Antibody variants against a Thermotogae chemotaxis protein

The target is a chemotaxis protein from Thermotogae, or possibly one domain of it.

Target sequence: MYYRSKENGIFNFNLYSNYKAVGSRYIATRPTEQEDVVEELNSEDDAKLFEEFIWASLQRVRDYIDFKDFDSFCHGRR

The designs are antibody Fv fragments, starting from: VH: QVQLQESGPGLVKPSQTLSLTCSFSGFSLDFFLIMIGWIRQPSGKGLEWLAYIDVKDEKFYNPSLKSRLTISKDTSKNQVSLKITSVTAADTAVYFCARATAFYFDYWGQGTLVTVSS VL: DIQMTQSTSSLSASVGDRVTITCRASQRINRHLAWYQQKPGKAVKLLIYYASSLQSGVPSRFSGSGSGTDYTLTISSLQQEDFATYFCQQVQNLPHTFGQGTKLEIK

Predicted complex (target, then binder):
């Protein structure tokens, strides 16, 4: 699955060994243990919500998602 | 404000098709990862997830029932429908529709009882 | 399929008690777990999502915790309206399965 970040470019999630919310950030870890910031969120709660959004998206067999899909998800929840 | 209401036949004969309708208000299926799901509960038993449907008509079915289930939507009427073919007494249950947000059922209907009996 | 086990099917308690309800997954579910409240004649309510996040409008006496395979719902001071059946559900893998429920009854 590919993810287009708001400002950090396009990520191929098949190339990373781990993905996790850490503080207000969503972090992808390379097999070399280097960390890339996928998204910077406005709060720790938003980063946890973003982690759930990514997890739910992975269950739906999607080839591509982007930050506007996260915005749509957040609007629909309200 | 968010509301869901199930409607169904109450009584269905074995081998027939069970048809259920979920009417909803106070939200739209136009948002990513906002879905309608169906859950059932046989008397005195646990809850069983049946299906989800989303804004892009993507559908998910419980594998144990997939061959008998059809979920569909009519967004112009704010309705989602579920059909279960070839029903038996094992399909007797209370049927719920619910809104799912990232697969968490945050709003449920009150449920409708369907009895499969001769 | 991931099986969810609530080892206690019925629990008796009094108003004001601290109550803990447990749920165990057959494999790790990475905190992708919800808690629901069911009362006869009423719509089911979501209490907790993502193991510990409180749903909007749910009283703060409800809390969730756990990781891996073992999860708990806690009611810090039981109120009369809290007598109900409580279900957990995993959303880690399809099919998203529920526990069998724990009925909380008046002692």
């Amino acid at each position: 699955m590919y993810y287009r970040s708001k400002e950090n470019g396009i990520f191929n999630f098949n190339l990373y060994s781990n993905y996790k919310a850490v503080g207000s950030r969503y972090i992808a870890t390379r097999p070399t243990e280097q960390e890339d910031v996928v998204e910077e969120l406005n709060s720790e709660d938003d980063a946890k919500l973003f982690e759930e959004f990514i997890w739910a998206s992975l269950q739906r067999v999607r080839d591509y998602i982007d930050f506007k899909d996260f915005d749509s998800f957040c609007h629909g929840r309200r | 404000q968010v509301q869901l209401q199930e409607s169904g036949p109450g009584l269905v004969k074995p081998s027939q098709t069970l048809s259920l309708t979920c009417s909803f208000s106070g939200f739209s299926l136009d948002f990513f990862l906002i879905m309608i799901g169906w859950i059932r509960q046989p008397s005195g038993k646990g809850l069983e997830w049946l299906a989800y449907i989303d804004v892009k008509d993507e559908k998910f079915y419980n594998p144990s029932l997939k061959s008998r289930l059809t979920i569909s939507k009519d967004t112009s009427k704010n309705q989602v429908s579920l059909k279960i073919t070839s029903v038996t007494a094992a399909d007797t249950a209370v049927y719920f529709c619910a809104r799912a947000t990232a697969f968490y059922f945050d709003y449920w209907g009150q449920g409708t009882l369907v009895t499969v009996s001769s | 399929d991931i099986q969810m086990t609530q080892s206690t099917s019925s629990l008796s308690a009094s108003v004001g008690d601290r109550v803990t309800i447990t749920c165990r997954a057959s494999q790790r579910i990475n905190r992708h777990l919800a808690w629901y409240q069911q009362k006869p004649g009423k719509a089911v309510k979501l209490l907790i999502y993502y193991a510990s996040s409180l749903q909007s409008g749910v009283p703060s006496r409800f809390s969730g915790s756990g990781s891996g395979t073992d999860y708990t719902l806690t009611i810090s001071s039981l109120q009369q309206e809290d007598f109900a059946t409580y279900f957990c559900q995993q959303v880690q893998n399809l099919p998203h399965t529920f526990g069998q429920g724990t009925k909380l009854e008046i002692k």

The site is mostly helical, with one stretch running from Lys48 to Gln59 and another from Asp69 to Arg77. Between them lie a loop carrying Arg60, Val61 and Arg62, and a strand contributing Ile65.

Antibody residues take the prefix H: or L: for the heavy or light chain, target residues take none, and numbering is sequential along each chain. All structures and binding outcomes here are computed, not measured. Each design is compared with the baseline, meaning the best design so far.

1. What happens with H:Thr101→Leu, in CDR-H3? The calculation disfavors it. The threonine rests against Phe73 and Arg77, whereas the leucine design cannot be placed reliably on the target. A larger side chain may not fit in these surroundings, and the starting design remains the baseline.

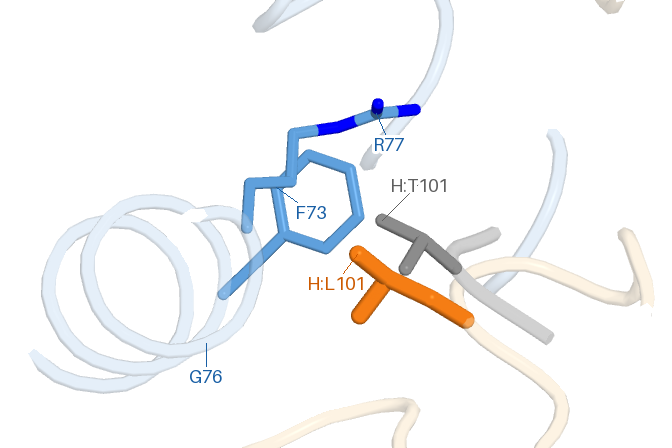
H:Thr101→Leu is shown with the old side chain in gray, the new one in orange, and target Phe73, Gly76 and Arg77 in blue. These views use one predicted model apiece and draw its polar contacts as dashes; the description keeps to bonds found in a majority of the models.

2. How does H:Tyr104→Thr, further along CDR-H3, fare? It is favored and becomes the baseline. The tyrosine lies against Glu52 and hydrogen-bonds to it, while threonine hardly reaches it. Glu52 now meets H:Ala102 instead of L:Tyr50, and H:Lys56 no longer sits near the like-charged Arg62. Removing the ring may let the loop settle better, outweighing the lost bond.

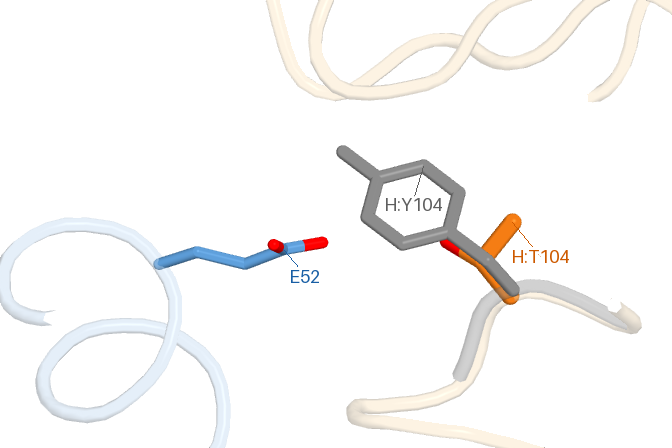
H:Tyr104→Thr is shown beside target Glu52.

3. What does H:Asp54→Trp do in CDR-H2? The calculation strongly disfavors it, so aspartate stays. Its carboxylate forms a salt bridge with Arg60, and with tryptophan no dependable complex is predicted. Losing the charge and adding a bulky ring could both contribute.

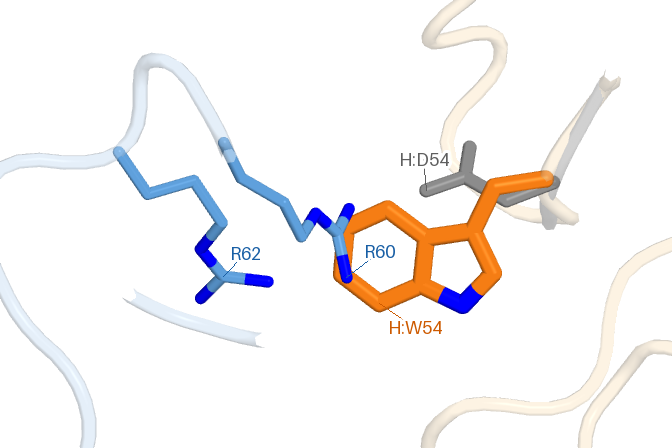
H:Asp54→Trp is laid onto the earlier design's pose, with target Arg60 and Arg62.

4. What about H:Thr101→Leu with H:Thr104 in place? This time it is favored and carried forward. Leucine keeps the contacts with Phe73 and Arg77, reaches Gly76, and adds a backbone hydrogen bond to Arg77. Among other shifts, H:Asp54 gains a salt bridge to Arg62, while H:Phe31 leaves Ser72 and H:Ile34 leaves Gly76. Only H:104 distinguishes this design from the first, so the smaller residue there plausibly lets the loop accommodate leucine.

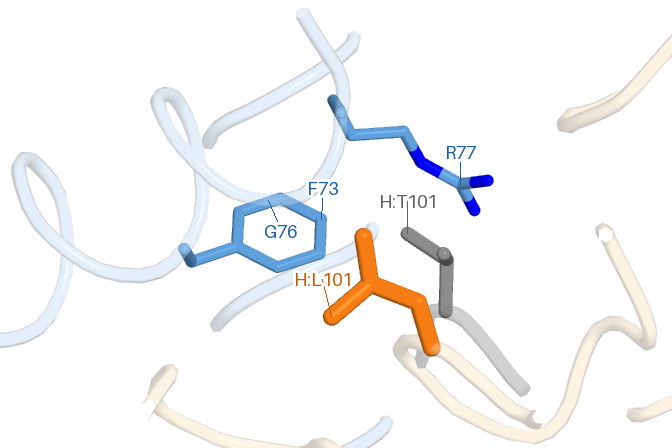
H:Thr101→Leu is shown with target Phe73, Gly76 and Arg77.

5. How does the framework replacement L:Tyr49→Thr compare? It comes out about level, and the baseline keeps tyrosine. The ring leans on Leu49 and Arg77, whereas threonine hydrogen-bonds to Glu52 and Arg77. The polar contacts appear to compensate for the lost packing.

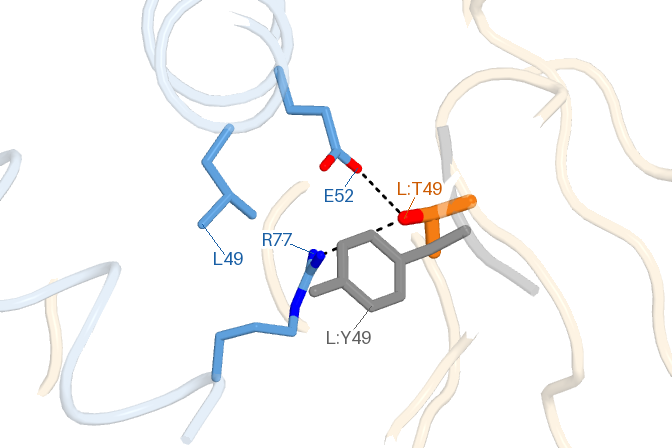
L:Tyr49→Thr is shown with target Leu49, Glu52 and Arg77.

6. What follows from L:Arg31→Lys, in CDR-L1? The calculation has no real preference, so arginine stays. It sits near the similarly positive Lys48, while lysine makes no lasting contact with the target. Any relief from repulsion may be small, or offset by L:Tyr50 losing touch with Glu52.

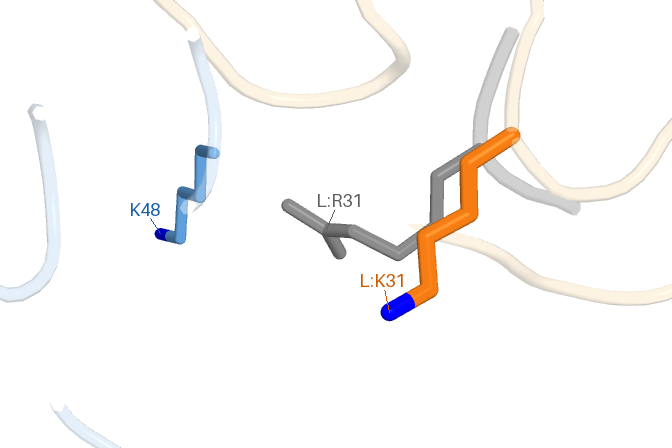
L:Arg31→Lys is shown beside target Lys48.

7. Where does L:His96→Leu, in CDR-L3, leave the design? It is strongly disfavored and set aside. Histidine hydrogen-bonds to Gln59, which a leucine side chain cannot do, and leucine finds no other stable partner on the target. The H:Asp54 bridge to Arg62 and the H:Phe60 contact with Arg60 also disappear. The bond to Gln59 may help position both chains.

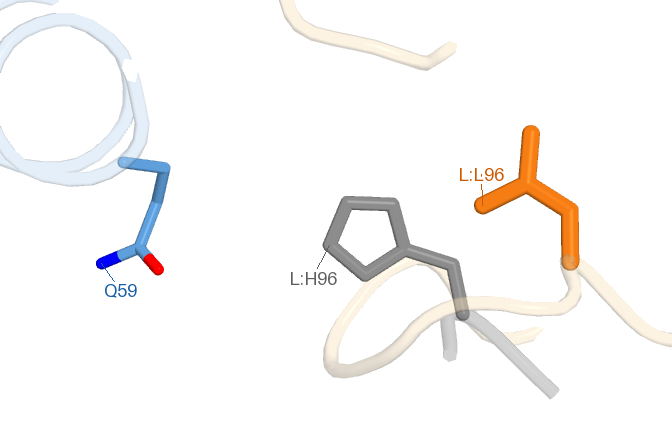
L:His96→Leu is shown beside target Gln59.

8. Back in CDR-H3, what is the effect of H:Leu101→Val? The calculation disfavors it, and leucine is retained. Valine still meets Phe73 and Arg77 but loses Gly76 and the backbone bond to Arg77, and H:Asp54 gives up its bridge to Arg62. Shaped much like the original threonine, valine probably lacks the necessary reach.

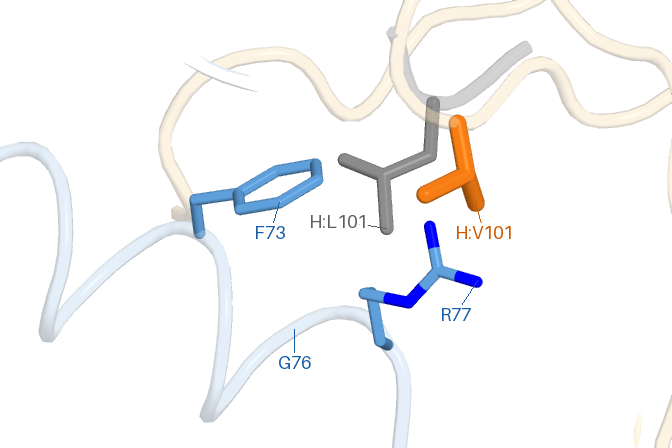
H:Leu101→Val is shown with target Phe73, Gly76 and Arg77.

9. And H:Ala102→Leu, next door? This design is strongly disfavored, leaving the baseline unchanged. Alanine nestles against Glu52 and Phe73, while leucine yields no trustworthy arrangement on the target. The space may hold little more than a methyl group.

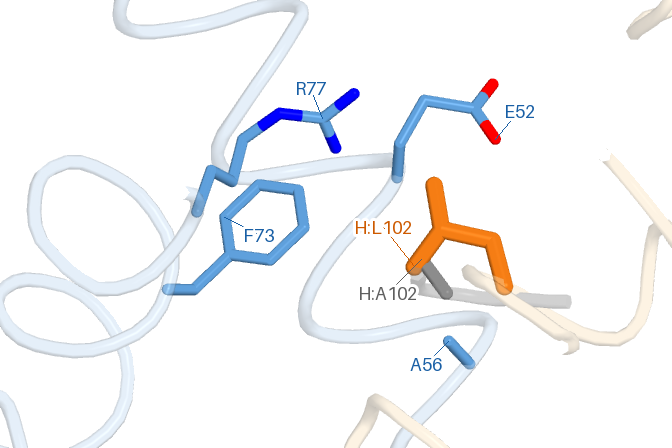
H:Ala102→Leu is shown with target Glu52, Ala56, Phe73 and Arg77.

10. What does the calculation make of L:Gln92→Tyr, in CDR-L3? It favors the replacement, which joins the baseline. Both residues lie against Trp55 and make a backbone hydrogen bond to it, and tyrosine adds another backbone bond to Gln59. An aromatic ring likely suits the broad indole of Trp55 and may steady the backbone.

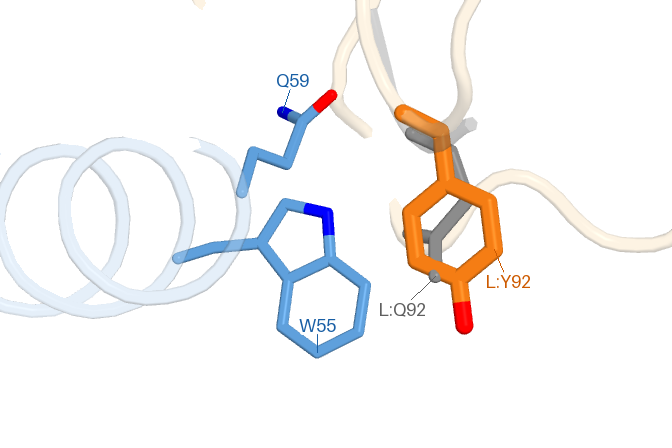
L:Gln92→Tyr is shown with target Trp55 and Gln59.

11. How about L:Tyr92→Asp at the same position? It is strongly disfavored, so tyrosine remains. Aspartate still contacts Trp55 and even adds a hydrogen bond to it, but the backbone bond to Gln59 is gone. A small charged group, costly to strip of water, seems a poor substitute for the ring.

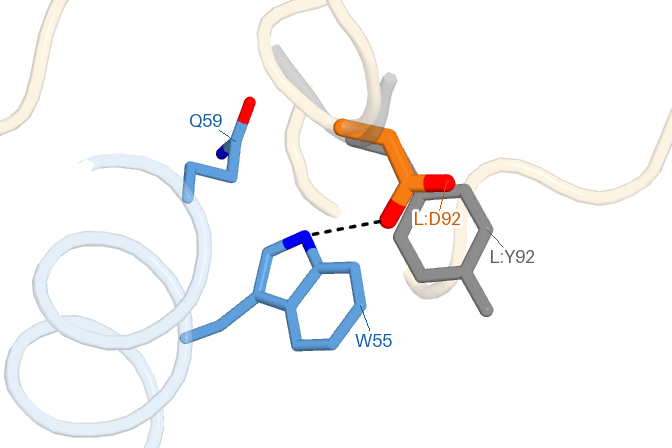
L:Tyr92→Asp is shown with target Trp55 and Gln59.

12. What comes of L:Tyr50→Arg, in CDR-L2? The calculation strongly disfavors it, and the baseline holds. Tyrosine lies along Lys48, Glu51 and Glu52 and hydrogen-bonds to Glu51. Arginine keeps Lys48 and Glu52 but loses Glu51 altogether, and the H:Leu101 backbone bond to Arg77 goes too. Even beside two glutamates, positive charge apparently cannot replace the ring and its hydroxyl.

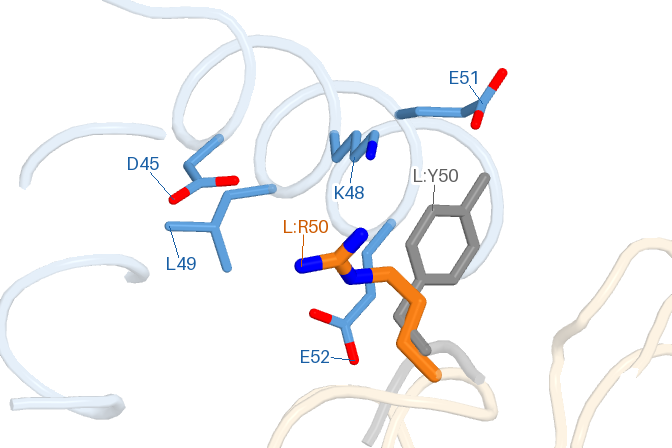
L:Tyr50→Arg is shown with target Asp45, Lys48, Leu49, Glu51 and Glu52.

13. Does L:His32→Ile, in CDR-L1, help or hurt? It is disfavored, and histidine stays. Both side chains rest on Trp55, so the contacts do not readily explain the result. A flat ring may simply match the indole better than a branched chain does.

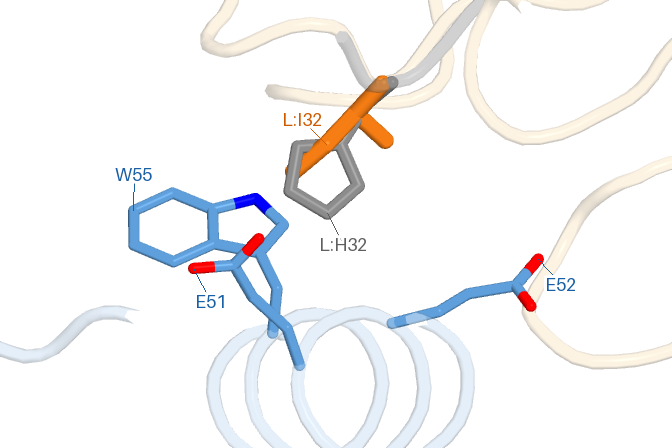
L:His32→Ile is shown with target Glu51, Glu52 and Trp55.

14. Returning to CDR-L2, how does L:Tyr50→Glu fare? Strongly disfavored by the calculation, it is not kept. Glutamate gives up the tyrosine's contacts with Lys48 and Glu51 and presses a negative charge against Glu52, while L:Val91 loses its backbone bond to Gln59. Repulsion probably contributes, but since both charges fare badly here, the missing tyrosine is the likelier common cause.

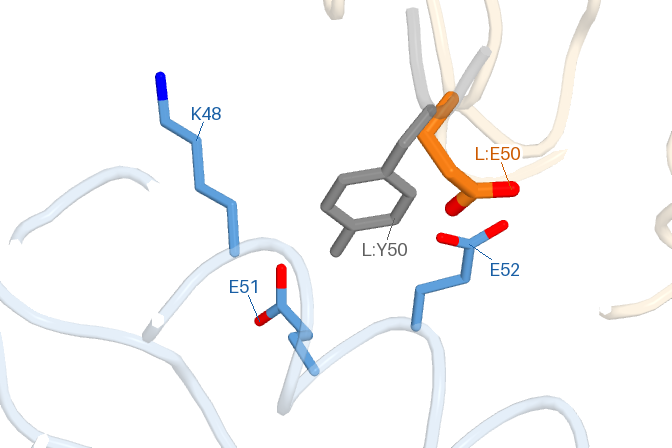
L:Tyr50→Glu is shown with target Lys48, Glu51 and Glu52.

15. What happens with L:Tyr49→Met, in the framework? The design is strongly disfavored, and tyrosine is retained. The ring contacts Arg77, whereas methionine only grazes Glu52, and H:Leu101 loses both Gly76 and its backbone bond to Arg77. Threonine engages Arg77 and is tolerated here, which suggests that holding this arginine matters more than having a ring.

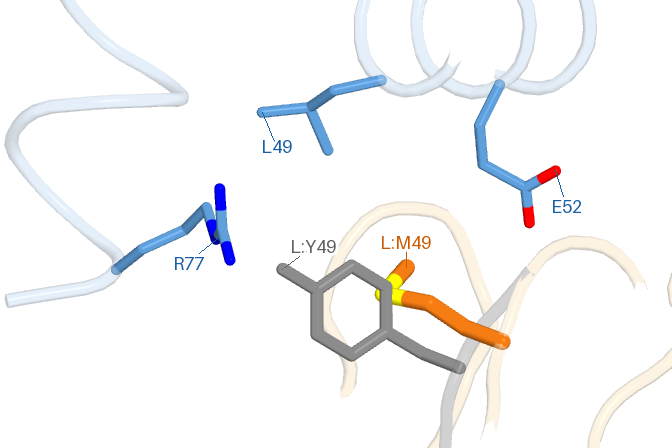
L:Tyr49→Met is shown with target Leu49, Glu52 and Arg77.

16. What is the verdict on H:Met35→Leu, in CDR-H1? The calculation favors it, making it the baseline. Methionine rests against Arg60, while leucine only brushes it, so the contacts do not account for the gain. Leucine might fit better within the antibody or leave Arg60 more room.

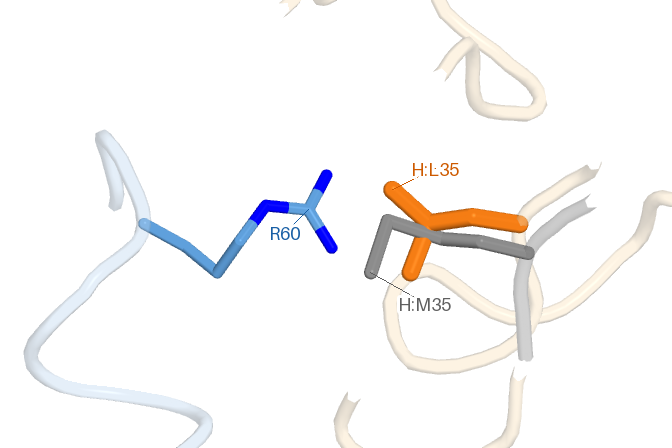
H:Met35→Leu is shown beside target Arg60.

17. How does L:Tyr92→Phe, in CDR-L3, compare? It is neither favored nor disfavored, and tyrosine stays. Phenylalanine preserves the packing against Trp55 and the backbone bonds to Trp55 and Gln59. The ring therefore seems to matter, and the hydroxyl very little.

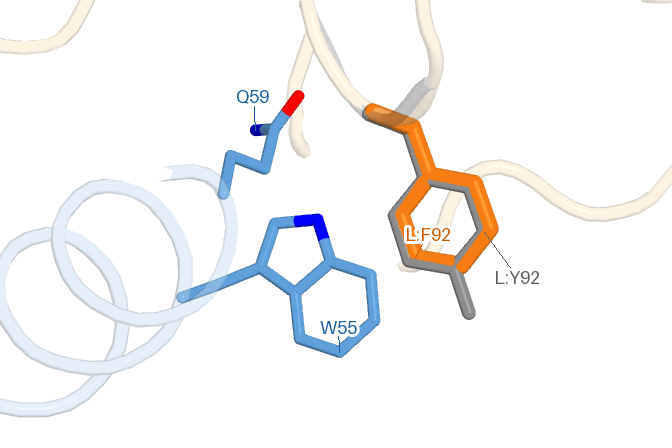
L:Tyr92→Phe is shown with target Trp55 and Gln59.

The best overall is design 16, which carries H:Met35→Leu, H:Thr101→Leu, H:Tyr104→Thr and L:Gln92→Tyr. The calculation strongly favors it over the start and predicts its interface with confidence.

Final sequences: VH: QVQLQESGPGLVKPSQTLSLTCSFSGFSLDFFLILIGWIRQPSGKGLEWLAYIDVKDEKFYNPSLKSRLTISKDTSKNQVSLKITSVTAADTAVYFCARALAFTFDYWGQGTLVTVSS VL: DIQMTQSTSSLSASVGDRVTITCRASQRINRHLAWYQQKPGKAVKLLIYYASSLQSGVPSRFSGSGSGTDYTLTISSLQQEDFATYFCQQVYNLPHTFGQGTKLEIK

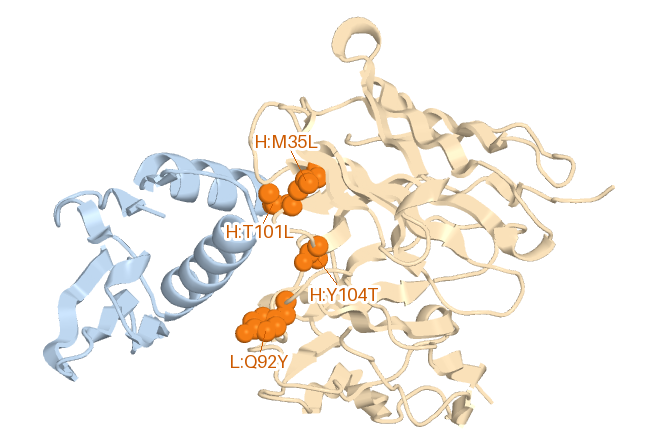
The final complex is shown with the target in pale blue, the antibody in pale orange, and side chains that differ from the start as orange spheres.

What, then, does this target want from a binder? Around Ala56 and Phe73, the predictions favor a fitted hydrophobic surface, supplied by H:Leu33, H:Leu101, H:Ala102 and H:Phe103 and extended by H:Phe31 and H:Phe32. Leucine at H:101 is favored with the smaller threonine at H:104, and leucine is preferred to methionine at H:35. Arg60 is met by the acidic H:Asp54 and H:Glu58.

On the light chain, the predictions favor rings at L:32 and L:92 against Trp55, a hydrogen-bonding histidine at L:96 for Gln59, tyrosine at L:50 for Glu51, and a residue at L:49 that engages Arg77. They argue against bulk at H:54 or H:102, either charge at L:50, aspartate at L:92, and aliphatic replacements that abandon the contacts made by L:49 or L:96.